# Side-chain swaps in a minibinder for a putative holo-[acyl-carrier-protein] synthase

The binder covers a surface made mostly of beta strands, with an adjoining loop and a few helical residues, on a putative holo-[acyl-carrier-protein] synthase from Erysipelotrichaceae. The binder itself is helical and 86 residues long.

Target: MLGVDIVDMLRIDLEKPIISHVLTQPEIAEFSSKHTTTQKKQYFAGRFAAKEAIFKATQDKDYLQYSILNDESGKPYIKDHPELEVSISHDANIAIAIVQDTSHK

Starting binder: SSPAEDEARQARIRRQIVSIFRTARSIEELVRRMIRFVRRVRRNKNFRPFRRALLKFFKYLRSLARNLGEREIARLLAELVALLSQ

Predicted complex (target, then binder):
Amino acid sequence: MLGVDIVDMLRIDLEKPIISHVLTQPEIAEFSSKHTTTQKKQYFAGRFAAKEAIFKATQDKDYLQYSILNDESGKPYIKDHPELEVSISHDANIAIAIVQDTSHK
Amino acid sequence: SSPAEDEARQARIRRQIVSIFRTARSIEELVRRMIRFVRRVRRNKNFRPFRRALLKFFKYLRSLARNLGEREIARLLAELVALLSQ
């Protein structure tokens, strides 16, 4: 099953408490390591889009059950969920994500 | 047009794209609505910045649809990719 979603990066307000409602603690560590406001917005928007895509693919709306982390090459993966494949891209102030749930192949 | 006017028009186009993703009830509906939208805006200079991101995304989605045997969705995605490639 496939899920897709998109987030407008320009509408991200990093001062709002929504960040802790969406990001897990390991993700907050990655988020906090970003050097610029633009990089922080890109990170949050990408993860938010990916979690919306997970919801559409799995029907699970609990954002905090999924840690989407960067591997050593910077490629995103979903910790402890090898059945979920994720792709995230950013361009033109939009973040787009796709998630594939491969558990029903 | 001025830079401020271009920015405002790009913001409206971005919101329209986001709305299609958020309100579509299925991947097939998403792709059909994106085809109609792109046909309307593909010659608009303020759509041009979104073209690369959308093309990359829908090419990848097409490959997944083909691998999953989703024939109709894959066909629609081929049409959408062709529109975005023009």
């Amino acid at each position: 099953m496939l899920g897709v979603d998109i987030v407008d990066m320009l509408r991200i307000d990093l001062e709002k408490p929504i960040i802790s409602h969406v990001l897990t603690q390991p993700e907050i560590a990655e988020f906090s390591s970003k050097h610029t406001t633009t990089q922080k917005k890109q990170y949050f928007a990408g993860r938010f889009a990916a979690k919306e895509a997970i919801f559409k693919a799995t029907q699970d709306k609990d954002y905090l059950q999924y840690s989407i982390l960067n591997d050593e090459s910077g490629k995103p993966y979903i910790k402890d969920h090898p059945e979920l494949e994720v792709s995230i891209s950013h361009d033109a102030n939009i973040a787009i994500a796709i998630v594939q749930d491969t558990s029903h192949k | 047009s001025s830079p401020a006017e271009d920015e405002a028009r790009q913001a409206r186009i971005r919101r329209q794209i986001v709305s299609i993703f958020r309100t579509a009830r299925s991947i097939e509906e998403l792709v059909r609505r994106m085809i109609r939208f792109v046909r309307r805006v593909r010659r608009n200079k303020n759509f041009r910045p979104f073209r690369r991101a959308l093309l990359k995304f829908f090419k990848y989605l097409r490959s997944l649809a083909r691998n999953l045997g989703e024939r109709e969705i894959a066909r629609l995605l081929a049409e959408l990719v062709a529109l975005l490639s023009q």

All structures are modelled, and every effect on binding is an estimate that no experiment has tested. Each trial is compared with the working design, the best variant so far. Swapped residues always belong to the binder.

## Trial 1: Phenylalanine 21 to leucine

Q: Phe21, in helix 1, rests on target Val4, Asp5 and Ile6, and its backbone hydrogen-bonds to target Lys56. True or false: the leucine variant is predicted to bind less tightly.

A: True, far less tightly. No reliable bound arrangement emerges, so the start is retained. Leucine probably cannot cover this strand as the ring does.

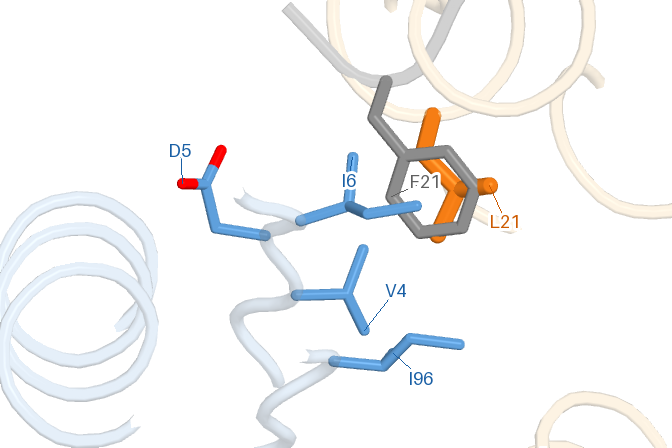
Phenylalanine 21 (gray) to leucine (orange), with target Val4, Asp5, Ile6 and Ile96 in blue. Here and below, any dashes link polar atoms that lie close in one sampled model; the text follows the consensus of the predictions, so the two can differ.

## Trial 2: Arginine 15 to glutamate, leucine 68 to phenylalanine

Q: Arg15, in helix 1, has no lasting contact, while Leu68, in helix 3, touches target Leu2. If I introduce both swaps, does predicted binding go down?

A: Yes, it drops, and neither is kept. Glu15 forms a salt bridge with target Arg11, and Phe68 shifts to target Gln100. Leaving a hydrophobic partner may outweigh the new bridge, but the effects cannot be separated.

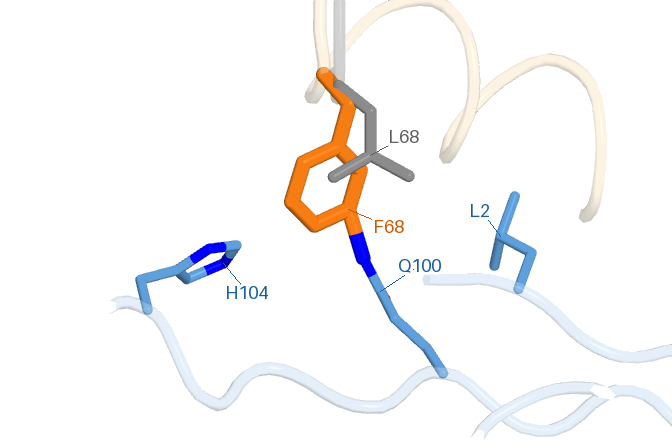
Leucine 68 to phenylalanine, with target Leu2, Gln100 and His104.

## Trial 3: Lysine 56 to histidine

Q: The binder's Lys56, in helix 3, makes no consistent target contact. Is histidine expected to hold the target more firmly?

A: No, about as firmly, and lysine stays. Histidine finds no regular partner either, which likely explains the tie.

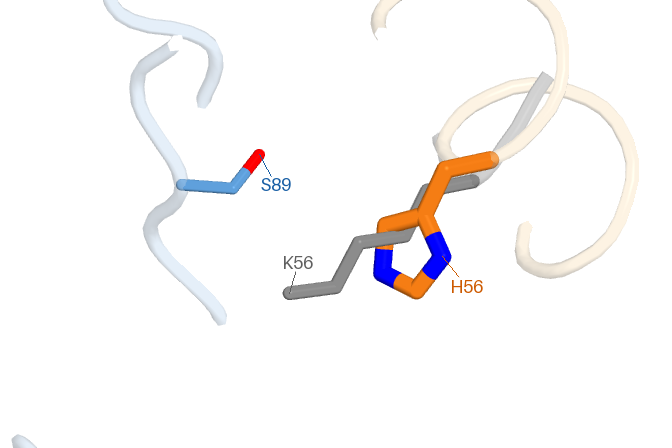
Lysine 56 to histidine, with target Ser89.

## Trial 4: Proline 49 to isoleucine

Q: Pro49, in helix 3, grazes Ala92 in the target's loop. True or false: isoleucine weakens modelled binding.

A: False; it is roughly equal, and proline stays. Isoleucine sits more fully against that alanine, but so small a partner seems to offer little.

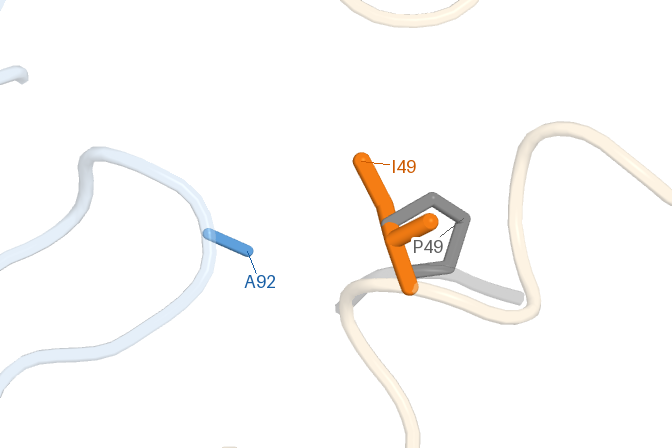
Proline 49 to isoleucine, with target Ala92.

## Trial 5: Alanine 53 to valine

Q: Ala53, in helix 3, touches target Asp91. If I introduce valine, does predicted binding go down?

A: No, it rises sharply, and valine enters the working design. It keeps that contact and reaches target Ile94 and Ile96. Its extra methyl groups probably fill space beside these hydrophobic strand residues.

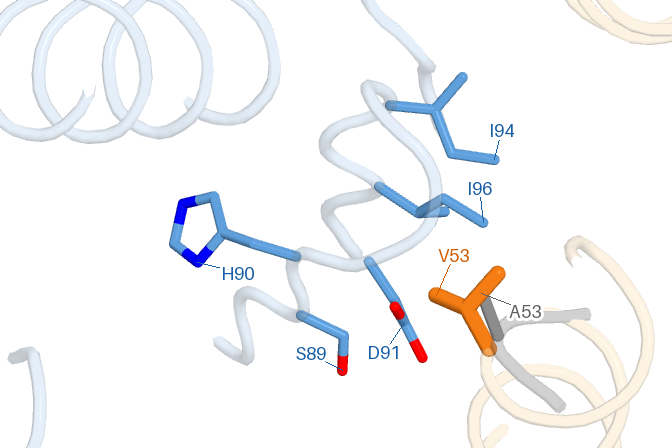
Alanine 53 to valine, with target Ser89, His90, Asp91, Ile94 and Ile96.

## Trial 6: Arginine 14 to asparagine, phenylalanine 57 to valine

Q: Arg14, in helix 1, forms a salt bridge with target Asp8 and lies against target Leu10, Asn93 and Ile94. Phe57, in helix 3, covers target Val4, Ile96 and Ile98. Are these swaps expected to hold the target more firmly?

A: No, less firmly, so both are dropped. Asn14 manages only a hydrogen bond to target Asp8. Val57 loses target Val4, which binder Leu30 and Leu61 pick up. Losing arginine's charge and reach is a plausible cause, though not isolated.

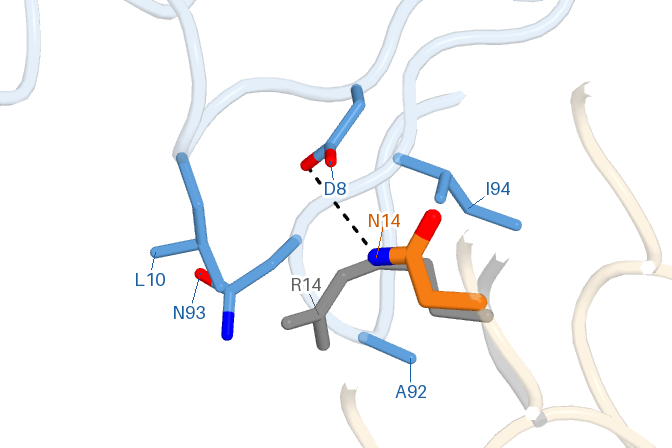
Arginine 14 to asparagine, with target Asp8, Leu10, Asn93 and Ile94.

## Trial 7: Phenylalanine 57 to leucine, leucine 61 to lysine

Q: Phe57 and Leu61, a helical turn apart, both touch target Ile98. True or false: this variant is predicted to bind less tightly.

A: True, by a wide margin, and it is set aside. The binder has no dependable placement. A charge against hydrophobic strands may be costly, although either swap could contribute.

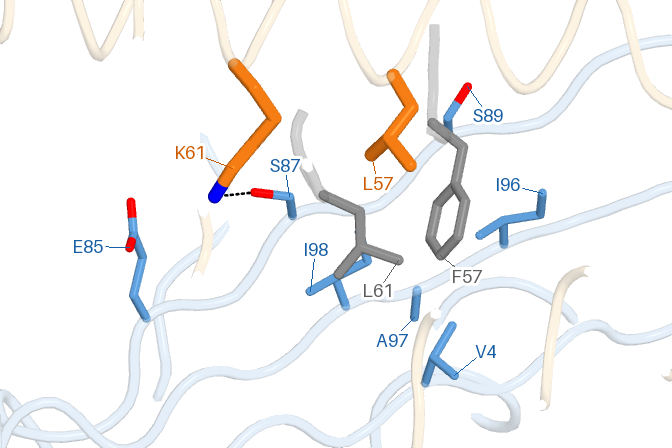
Phenylalanine 57 to leucine and leucine 61 to lysine, with target Val4, Ile96 and Ile98.

## Trial 8: Arginine 14 to glutamine, phenylalanine 21 to histidine

Q: Arg14 pairs with target Asp8, and Phe21 now touches target Ile96 alongside its earlier partners. If I swap both, does computed binding go down?

A: Yes, steeply, and neither is kept. The modelled complex is too uncertain to read. Removing a charge while making a hydrophobic ring smaller and polar probably undermines both sites.

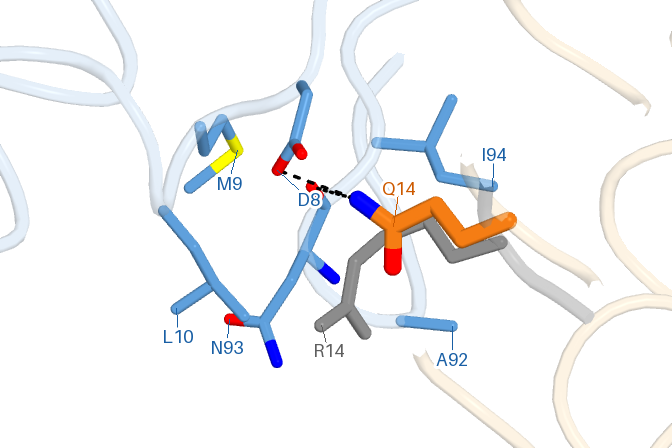
Arginine 14 to glutamine, with target Asp8, Leu10, Asn93 and Ile94.

## Trial 9: Isoleucine 17 to tryptophan, phenylalanine 57 to tyrosine

Q: Ile17, in helix 1, just brushes target Ile6, while Phe57 covers target Val4, Ile96 and Ile98. I'm curious: is this variant expected to bind more firmly?

A: No, far less firmly, and the working design stands. No convincing fit emerges. Either larger side chain could crowd the interface.

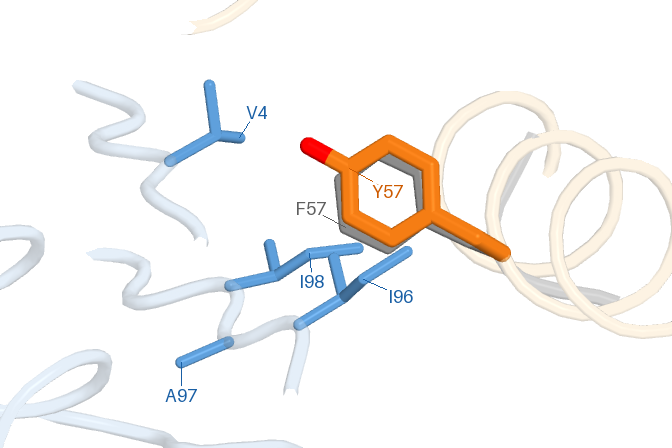
Phenylalanine 57 to tyrosine, with target Val4, Ile96 and Ile98.

## Trial 10: Arginine 22 to lysine, phenylalanine 57 to serine

Q: In the working design, Arg22 of helix 1 only skims target Asp5, and Phe57 lies on the hydrophobic strands. True or false: these swaps weaken predicted binding.

A: False; it becomes much tighter, and both are carried forward. Lys22 lies along target Asp5 and Ile6, forming a salt bridge with the first and a hydrogen bond to the second's backbone. Ser57 touches only target Ile96, while binder Leu30 gains target Val4 and binder Val53 gains target Ser89 and His90. Removing the ring may let the helices settle closer, but neither swap can be credited alone.

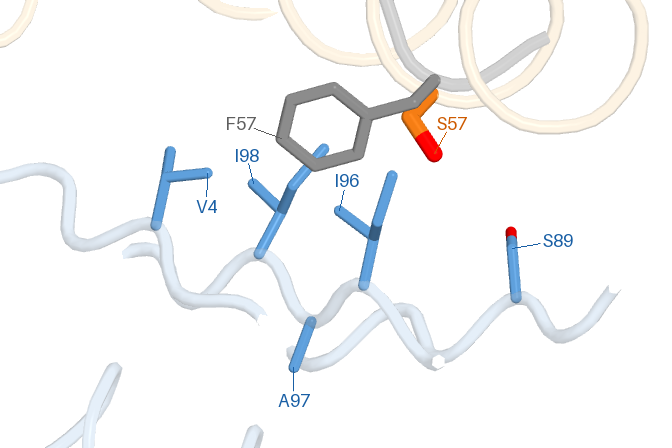
Phenylalanine 57 to serine, with target Val4, Ser89, Ile96 and Ile98.

## Trial 11: Phenylalanine 21 to serine, leucine 61 to lysine

Q: Phe21 spans target Val4, Asp5, Ile6 and Ile96, and Leu61 meets target Val4 and Ile98. If I introduce both swaps, does modelled binding go down?

A: Yes, greatly, so both are discarded. Ser21 hydrogen-bonds to the backbone of target Ile6 but loses target Val4 and Ile96, and binder Lys22 releases target Ile6. Lys61 lies among target Leu2, Val4 and Ile98. Both polar replacements probably suit this hydrophobic patch poorly.

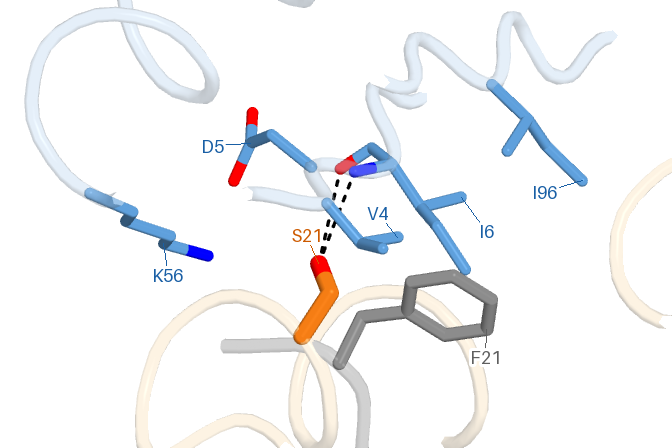
Phenylalanine 21 to serine, with target Val4, Asp5, Ile6, Lys56 and Ile96.

## Trial 12: Arginine 52 to glutamine

Q: Arg52, in helix 3, forms a salt bridge with target Asp91. Is glutamine predicted to leave the target more firmly bound?

A: No, about as firmly, and arginine stays. Glutamine makes no lasting contact, suggesting the bridge adds little, perhaps because water competes for both charges.

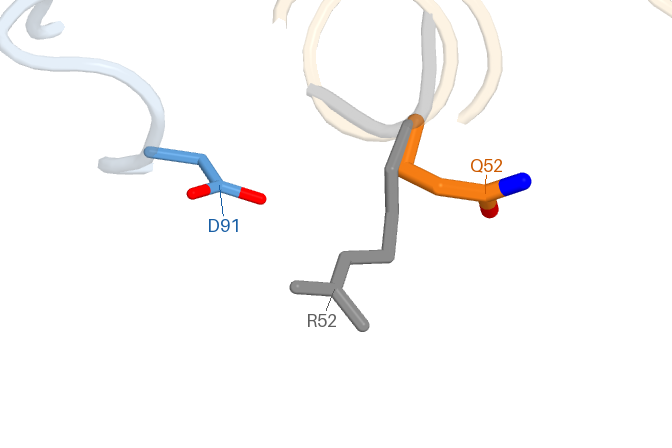
Arginine 52 to glutamine, with target Asp91.

## Trial 13: Phenylalanine 50 to leucine

Q: Phe50, in helix 3, leans on target Ala92. True or false: leucine loosens computed binding.

A: False; it is roughly equal, and phenylalanine stays. Leucine keeps that contact and adds target Ile94. Binder Arg14, Phe21 and Lys22 each lose some contact, possibly offsetting the gain.

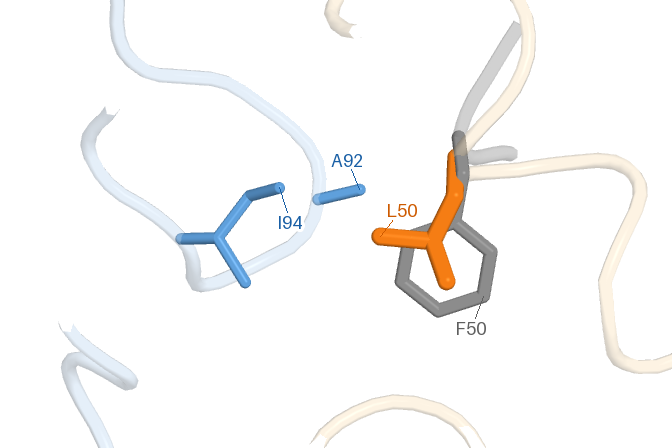
Phenylalanine 50 to leucine, with target Ala92 and Ile94.

## Trial 14: Isoleucine 17 to tryptophan

Q: Ile17 still makes only glancing contact with target Ile6. If I introduce tryptophan alone, does predicted binding go down?

A: Yes, sharply, so isoleucine stays. Trp17 reaches target Ile6, Ile94 and Ile96, and binder Arg14 gains hydrogen bonds to the target loop's backbone. However, binder Phe21 loses target Asp5, and binder Val53 trades target His90 and Ile94 for Ile96. The bulky ring likely displaces well-seated neighbours, and could account for the loss in trial 9.

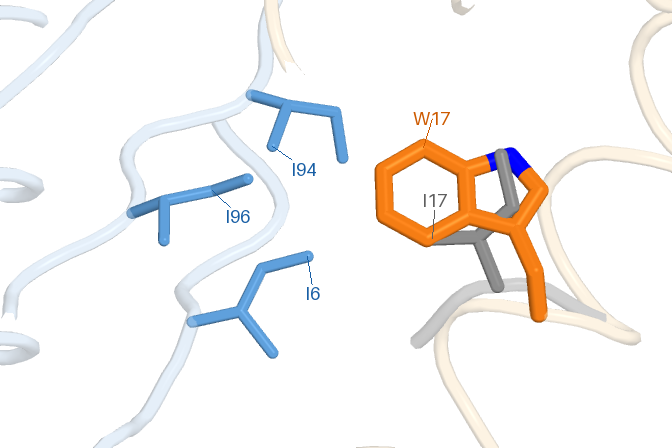
Isoleucine 17 to tryptophan, with target Ile6, Ile94 and Ile96.

## Trial 15: Arginine 52 to alanine

Q: Arg52 still pairs with target Asp91. Is alanine expected to hold the target more firmly?

A: No, about as firmly, and it is not adopted. Alanine scarcely reaches the aspartate, again suggesting a dispensable bridge.

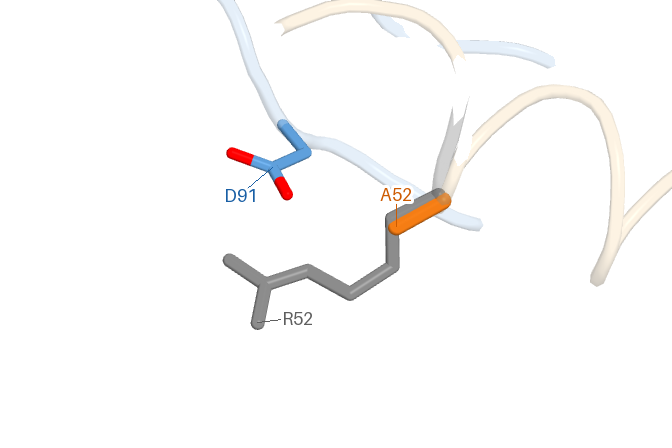
Arginine 52 to alanine, with target Asp91.

## Trial 16: Leucine 64 to methionine, leucine 68 to glutamate

Q: Both helix 3 leucines touch target Leu2, and Leu64 also meets target Gln100. True or false: this variant is predicted to bind less tightly.

A: False; it is roughly equal, and the leucines stay. Met64 adds target Glu85 and Ile98, and its backbone hydrogen-bonds to target Gln100. Glu68 touches target Met1, Leu2 and Gln100, hydrogen-bonding to the first one's backbone. The added contacts do not explain the tie.

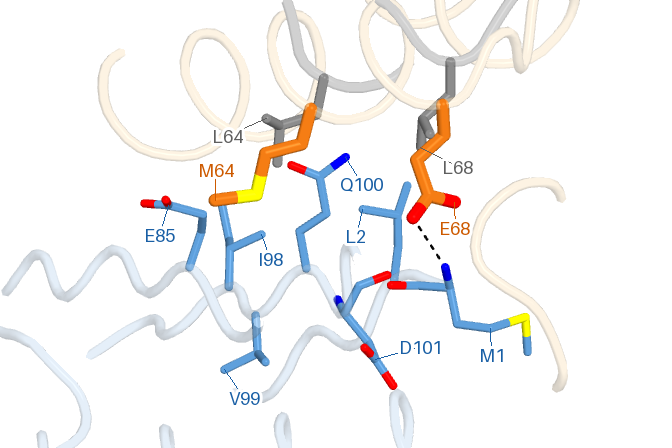
Leucine 64 to methionine and leucine 68 to glutamate, with target Met1, Leu2, Glu85, Ile98 and Gln100.

## What this target wants from a binder

The best design carries alanine 53 to valine, arginine 22 to lysine and phenylalanine 57 to serine. It is predicted to bind far better than the start, through a confidently modelled interface.

Final binder: SSPAEDEARQARIRRQIVSIFKTARSIEELVRRMIRFVRRVRRNKNFRPFRRVLLKSFKYLRSLARNLGEREIARLLAELVALLSQ

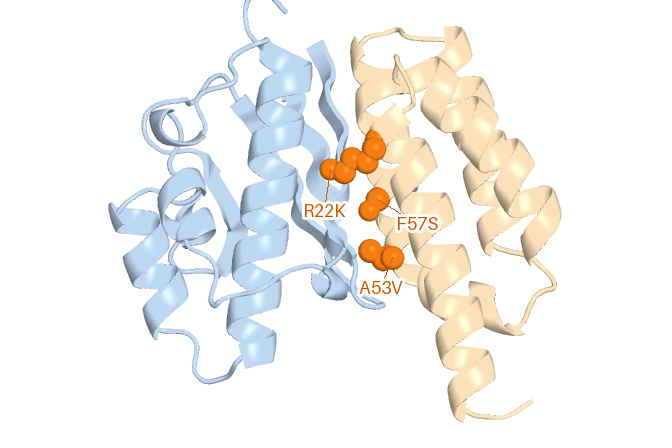
The final complex, with the target pale blue, the binder pale orange and side chains that differ from the start as orange spheres.

On helix 1, the predictions favor phenylalanine at 21 over target Val4 and Ile6, flanked by long positive side chains: Arg14 for target Asp8 and Lys22 for target Asp5. On helix 3, they favor valine at 53 beside target Ile94, a small serine at 57, and hydrophobic Leu61 against target Val4 and Ile98. The evidence for positions 14, 22, 57 and 61 comes only from paired swaps.

Binder positions 49, 50, 52 and 56 tolerate the replacements tried. The predictions argue against tryptophan at 17, smaller or polar residues at 21, and probably lysine at 61. Extra contacts appear to help little when they unseat their neighbours.